A surface that mixes exposed hydrophobic side chains with charged ones poses a double problem: a binder must cover the former closely without burying the latter unpaired. Such a site, on the ParB/RepB/Spo0J family partition protein of Tepidanaerobacter acetatoxydans, was the target for a nanobody. All structures and binding outcomes here were computed, not measured.

Target sequence: MLGISRSNLSVVNIPLEEIQPNIYQPRKDFNDESLNELTNSIKSYGVLQPIVVRRNGRGGYEIIAGERRWRACQKAGLKEIPAIIKDAKDADTAILALMENIQREDL

Starting nanobody: QVQLQESGGGLVQAGGSLRLSCVASGRIDDDNFMVWFRQAPGKERKFVAAIIGSLTSYAESVKGRFTISRDNAKNTVHLQMNSLKPEDTAVYYCHSLDLDTGEQYWGKGTQVTVSS

Predicted starting complex, target first:
């Protein structure tokens, strides 16, 4: 057991148009072939891991993690993406949500 | 496939500091959920610290003493460990979850021993 208890997860679907990439450290180049593979996976199986966003103070969101998934969802024609919204005191909750998705491996 | 290699462990006196590094053989970036775990002899592996994008989290027992950071240009995650205590003695493992693919990787671990 990883020592992390189940938390009160809040995964919500957020319209793609309300999300913007991190404007202070934008990624300029994505490998088109790799992004196309992710896009096809999303079309087939959906988004398996939620992205992490924060509120931008104007009713929208800024990406903390998951820009490739956000871009792939756009290419896949989806209107929404599952996301965890981090608030000022909620970093541990977002981390705990992601920890629950880690498959346990015995040493 | 990604391989992780920890370094920076060793023997240190209580109150001292160590800086662990975890170097990945492939690209790690803001879409990789990076976690440090530790395991004392005969005990279960326990969470120490995690980083995803700009978010960090710490086990209560290490808050204020340990700092996790990431250098994406060098495919490296660090764990700065200050004010070390004997109960911090363990093998420290680096773990990566690729959030796009769900793939998980473990390092082989680095021993940290804190003497009183």
């Amino acid at each position: 057991m990883l020592g992390i208890s189940r938390s009160n997860l809040s995964v919500v679907n957020i319209p793609l148009e309300e999300i913007q990439p991190n404007i202070y450290q934008p990624r300029k180049d994505f490998n088109d072939e790799s992004l196309n593979e992710l896009t096809n996976s999303i079309k087939s199986y959906g988004v398996l891991q939620p992205i992490v966003v924060r509120r931008n103070g104007r009713g929208g969101y800024e990406i903390i993690a998951g820009e490739r998934r956000w871009r792939a969802c756009q290419k896949a024609g989806l209107k929404e993406i599952p996301a965890i919204i981090k608030d000022a005191k909620d970093a541990d909750t977002a981390i705990l949500a992601l920890m629950e998705n880690i498959q346990r491996e015995d040493l | 496939q990604v391989q992780l290699q920890e370094s920076g462990g060793g023997l240190v006196q209580a109150g001292g500091s160590l800086r662990l590094s975890c170097v990945a053989s492939g690209r790690i970036d803001d879409d990789n959920f990076m976690v440090w775990f530790r395991q004392a002899p005969g005990k279960e592996r326990k969470f120490v610290a995690a980083i995803i994008g700009s978010l960090t989290s710490y086990a209560e027992s290490v808050k204020g003493r340990f700092t996790i950071s990431r250098d994406n240009a060098k495919n490296t995650v660090h764990l700065q460990m200050n004010s070390l205590k004997p109960e911090d003695t363990a093998v420290y493992y680096c773990h990566s979850l690729d959030l796009d693919t769900g793939e998980q990787y473990w390092g082989k671990g680095t021993q940290v021993t804190v003497s009183s």

Residues are numbered sequentially along each chain, not by an antibody scheme. The starting design had no reliably modelled binding position.

## Variant 1

With tyrosine in place of Asp100 in CDR3, the nanobody was predicted to bind more weakly than the starting design. Neither had a dependable pose, so contacts could not explain the difference.

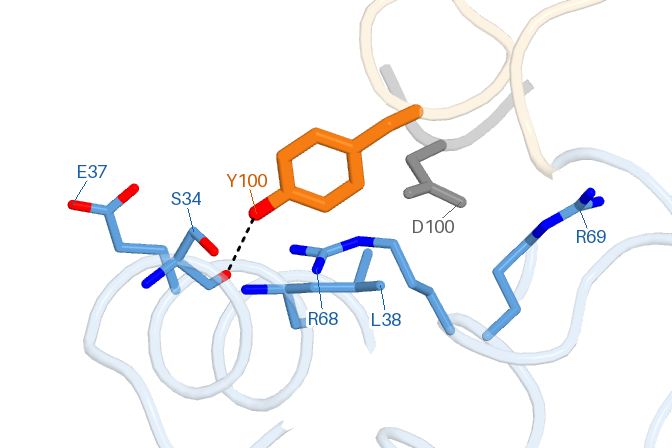
Tyrosine in place of Asp100 near target Leu38, Arg68 and Arg69, with the old side chain gray, the new one orange and target residues blue. The close-ups each come from a single predicted structure, whose polar contacts are dashed; the description keeps to bonds found in a majority of the models.

## Variant 2

Predicted affinity with alanine in place of Phe33 (CDR1) and proline in place of Leu99 (CDR3) stood about level with the start. The pose remained uncertain, so the tie revealed little about either position.

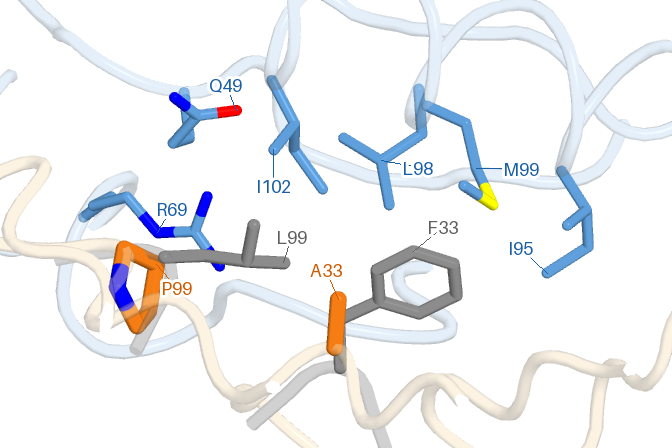
Alanine and proline in place of Phe33 and Leu99, with target Gln49, Ile95, Leu98 and Ile102.

## Variant 3

The binder bearing tyrosine in place of Phe33 and lysine in place of Leu97 (CDR3) performed much like the start in the predictions. Again no trustworthy interface emerged.

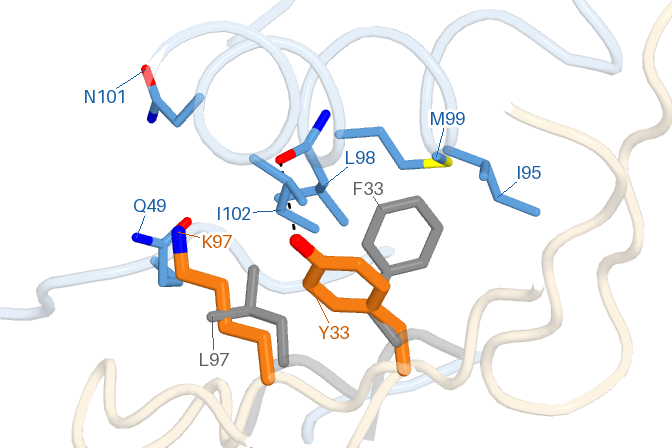
Tyrosine and lysine in place of Phe33 and Leu97, with target Leu98, Met99 and Ile102.

## Variant 4

With valine alone in place of Leu97, predicted binding was far tighter, and this became the best design so far. A defined pose appeared, with Val97 against target Ile102. The shorter hydrophobic side chain may have let CDR3 settle against that helix.

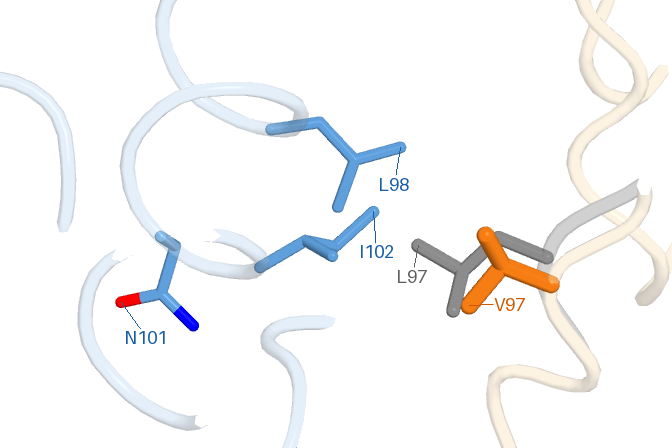
Valine in place of Leu97, with target Leu98, Asn101 and Ile102.

## Variant 5

Computed affinity with tyrosine in place of Phe33 fell below that of the best design so far. Phenylalanine had rested on target Ile95, Leu98, Met99 and Ile102. Tyrosine lost Leu98, as did the binder's Leu99, suggesting that the added hydroxyl fitted this nonpolar patch poorly.

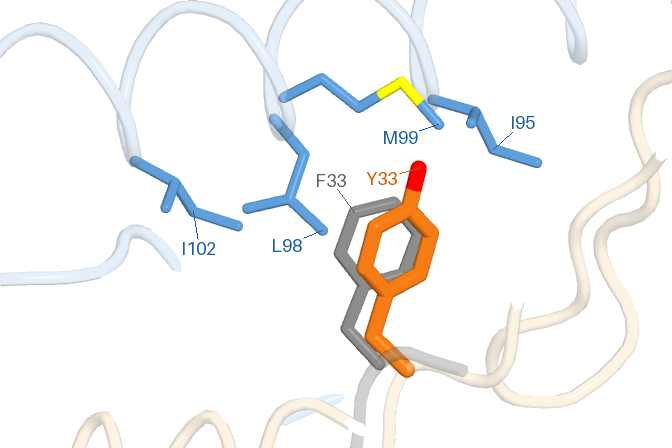
Tyrosine in place of Phe33, with target Ile95, Leu98, Met99 and Ile102.

## Variant 6

The binder bearing alanine in place of Gly53 (CDR2) and isoleucine in place of Leu99 was predicted to underperform badly. Gly53 had grazed target Ile64, while Leu99 had lain against target Gln49, Arg69, Leu98 and Ile102. The pose became unreliable, and this pairing alone could not show which swap was responsible.

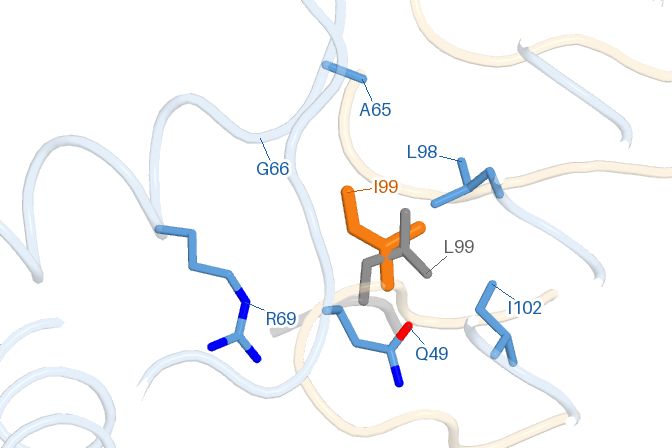
Isoleucine in place of Leu99, with target Gln49, Arg69, Leu98 and Ile102.

## Variant 7

With glutamine in place of Asp30 and arginine in place of Asp31, both in CDR1, predicted binding was far weaker. Asp30 had only brushed target Gln25 and Ala65, but Asp31 had hydrogen-bonded to the target's Gly66 backbone and formed a salt bridge with Arg69. No dependable pose remained. Charge repulsion was a plausible cause, although the swaps were not separated.

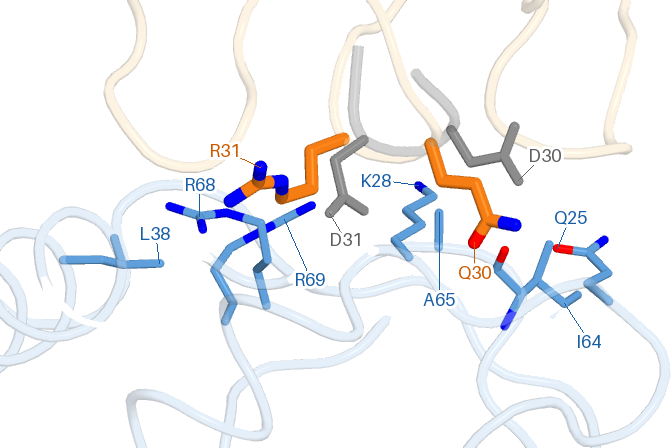
Glutamine and arginine in place of Asp30 and Asp31, overlaid on the earlier pose, with target Gln25, Ala65, Arg68 and Arg69.

## Variant 8

Modelled affinity with tryptophan in place of Phe33 stood far below that of the best design so far. The larger ring reached the same target residues, but the binder's Leu99 again lost target Leu98. Extra bulk at position 33 probably disturbed the neighbouring packing.

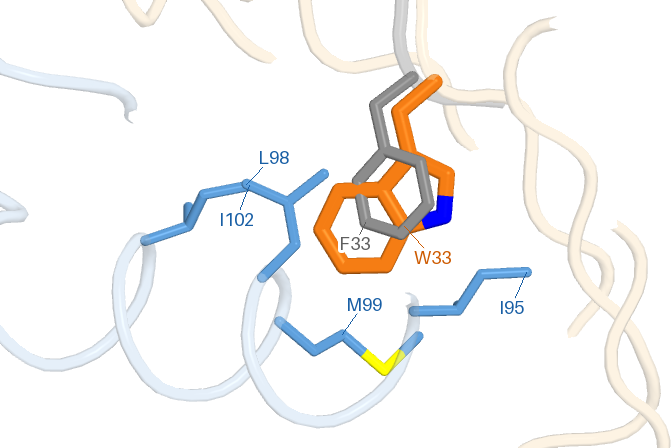
Tryptophan in place of Phe33, with target Ile95, Leu98, Met99 and Ile102.

## Variant 9

The binder bearing valine in place of Thr101 (CDR3) was predicted to perform like the best design so far and was not kept. Both side chains merely skimmed target Leu48. The salt bridge from Asp31 to target Arg69 disappeared without evident cost.

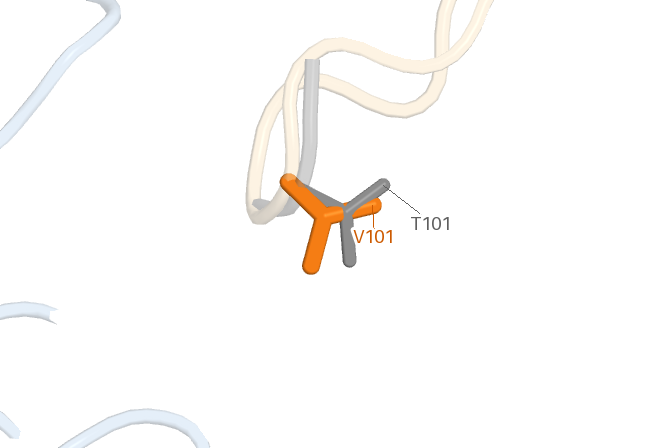
Valine in place of Thr101, with no target residue close enough to be drawn.

## Variant 10

With leucine in place of Phe33 and valine in place of Ile52 (CDR2), predicted binding was about unchanged, and neither swap was retained. Leucine made only light contact with target Leu98, Met99 and Ile102. Valine kept target Ile95 and Leu98 but lost Ala65. New packing of Asp31 against target Arg68 may have compensated.

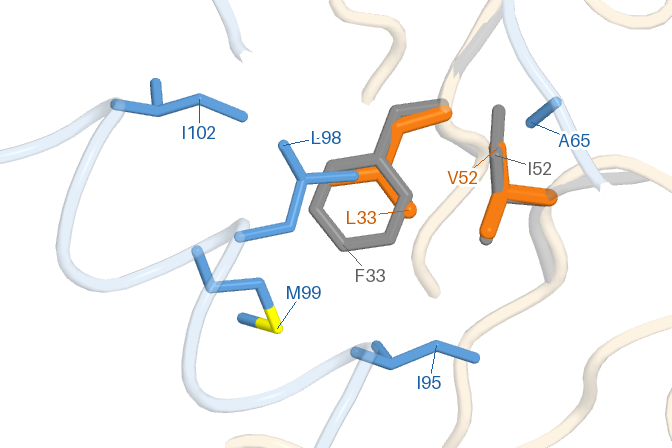
Leucine and valine in place of Phe33 and Ile52, with target Ala65, Ile95, Leu98, Met99 and Ile102.

## Variant 11

Predicted affinity with phenylalanine in place of Leu99 and threonine in place of Asp100 dropped far below that of the best design so far. Asp100 had lain against target Leu38 and formed salt bridges with Arg68 and Arg69. The lost charge, the bulkier ring at position 99, or both could explain why the pose became uncertain.

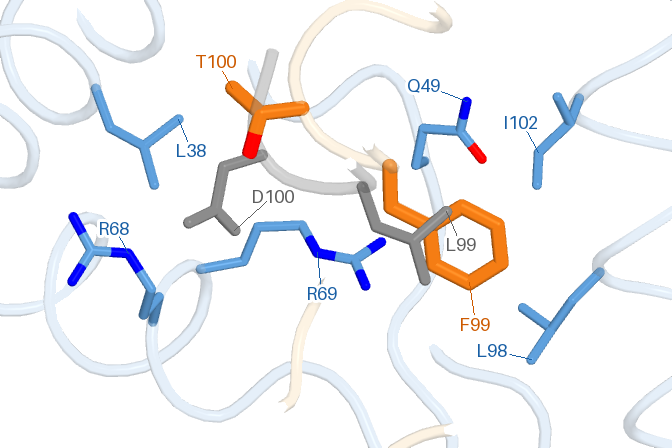
Phenylalanine and threonine in place of Leu99 and Asp100, with target Leu38, Arg68, Arg69 and Leu98.

## Variant 12

The binder bearing arginine in place of Leu55 and glycine in place of Ser57, both in CDR2, fared far worse in the predictions. Leu55 had nestled against target Ile64, Lys86 and Ala91, while Ser57 had hydrogen-bonded to target Asp92 and touched Ile95. The pose was no longer reliable, perhaps because arginine brought positive charge near Lys86 or because glycine lacked the hydroxyl.

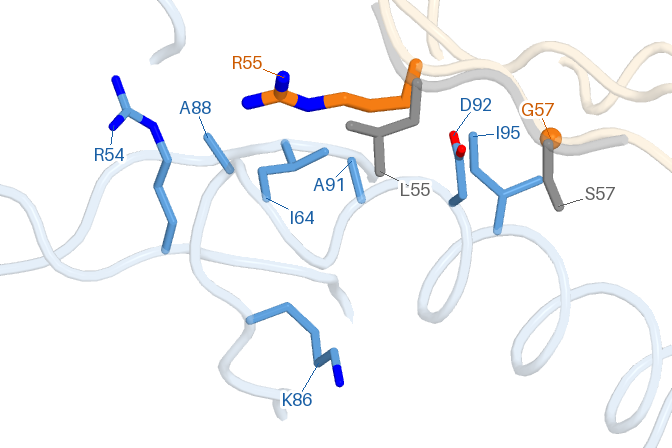
Arginine and glycine in place of Leu55 and Ser57, with target Ile64, Lys86, Ala91 and Asp92.

## Variant 13

With alanine in place of Gly53 and aspartate in place of Ser54 (CDR2), predicted binding was tighter, and both swaps were carried forward. Alanine packed against target Ile64, which glycine had only grazed. Aspartate kept serine's light contact with Ile64 and also brushed target Arg54, without a salt bridge. Either added packing or favorable charge could have helped.

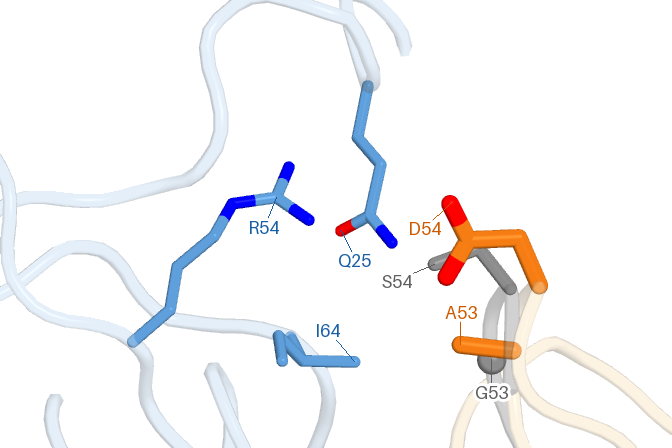
Alanine and aspartate in place of Gly53 and Ser54, with target Gln25, Arg54 and Ile64.

## Variant 14

Computed affinity with asparagine in place of Asp31 stood below that of the new best design. A hydrogen bond to the target's Gly66 backbone gave way to one with Arg69. As the two side chains are similar in size, the carboxylate itself seemed preferred here.

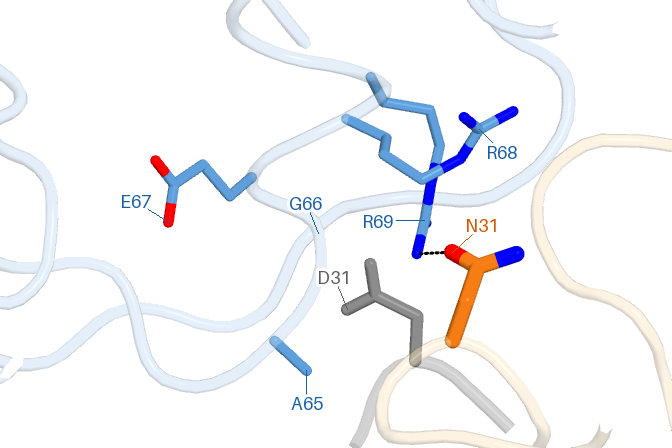
Asparagine in place of Asp31, with target Gly66, Arg68 and Arg69.

## Variant 15

The binder bearing only isoleucine in place of Leu99 was predicted to underperform by a wide margin. Leucine had contacted target Gln49, Leu98 and Ile102, whereas isoleucine left no dependable pose. Branching nearer the backbone probably suited this spot poorly, which could also account for variant 6.

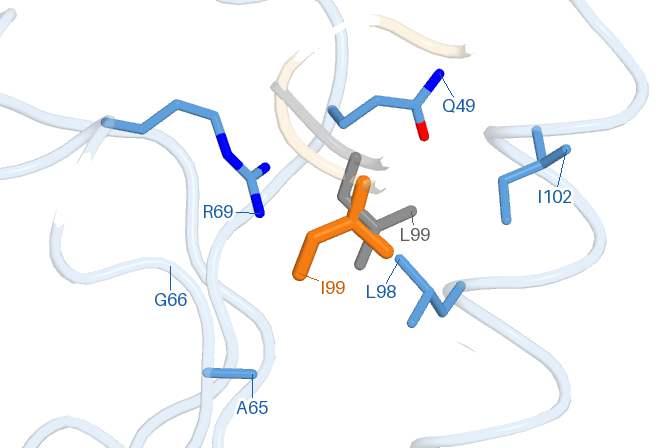
Isoleucine in place of Leu99, with target Gln49, Leu98 and Ile102.

## Variant 16

With serine in place of Tyr58 (CDR2) and alanine in place of Glu103 (CDR3), predicted binding was tighter, and both swaps were kept. Position 58 skimmed target Asp92 before and after, and position 103 made no persistent target contact, so the contacts did not explain the gain.

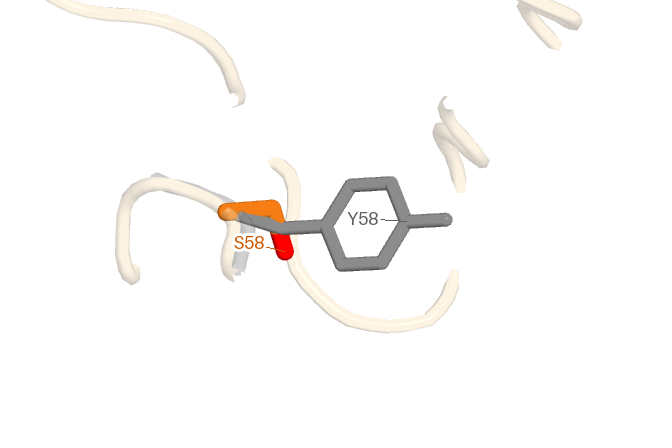
Serine in place of Tyr58, with no target residue close enough to be drawn.

## The final design and the site's preferences

Variant 16 was the best overall, with a confidently modelled interface and far better predicted binding than the start. It carried Ala53, Asp54, Ser58, Val97 and Ala103.

Final sequence: QVQLQESGGGLVQAGGSLRLSCVASGRIDDDNFMVWFRQAPGKERKFVAAIIADLTSSAESVKGRFTISRDNAKNTVHLQMNSLKPEDTAVYYCHSVDLDTGAQYWGKGTQVTVSS

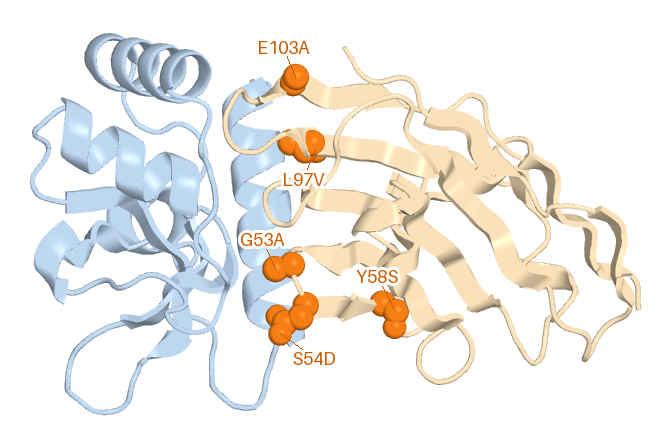
The final complex, with the target pale blue, the binder pale orange and side chains differing from the start as orange spheres.

The predictions favored closely fitted hydrophobic side chains over the target helix bearing Ile95, Leu98, Met99 and Ile102. The binder supplied Phe33, Val97 and Leu99, supported by Ile52 and framework Phe47. Shape mattered: valine was preferred to leucine at position 97, and leucine to isoleucine at 99.

Around that patch, the models favored the binder's Asp31 and Asp100 facing target Arg68 and Arg69, and its Ala53 and Leu55 against target Ile64. Ser57 and framework Lys63 engaged target Asp92, while Gln104 hydrogen-bonded to target Asp106, although none of these was varied alone.

The predictions argued against rings larger than phenylalanine at binder position 33, isoleucine at 99, and loss of negative charge at 31 or 100. Less certainly, since these swaps came in pairs, they also disfavored arginine at 31 or 55, glycine at 57 and phenylalanine at 99.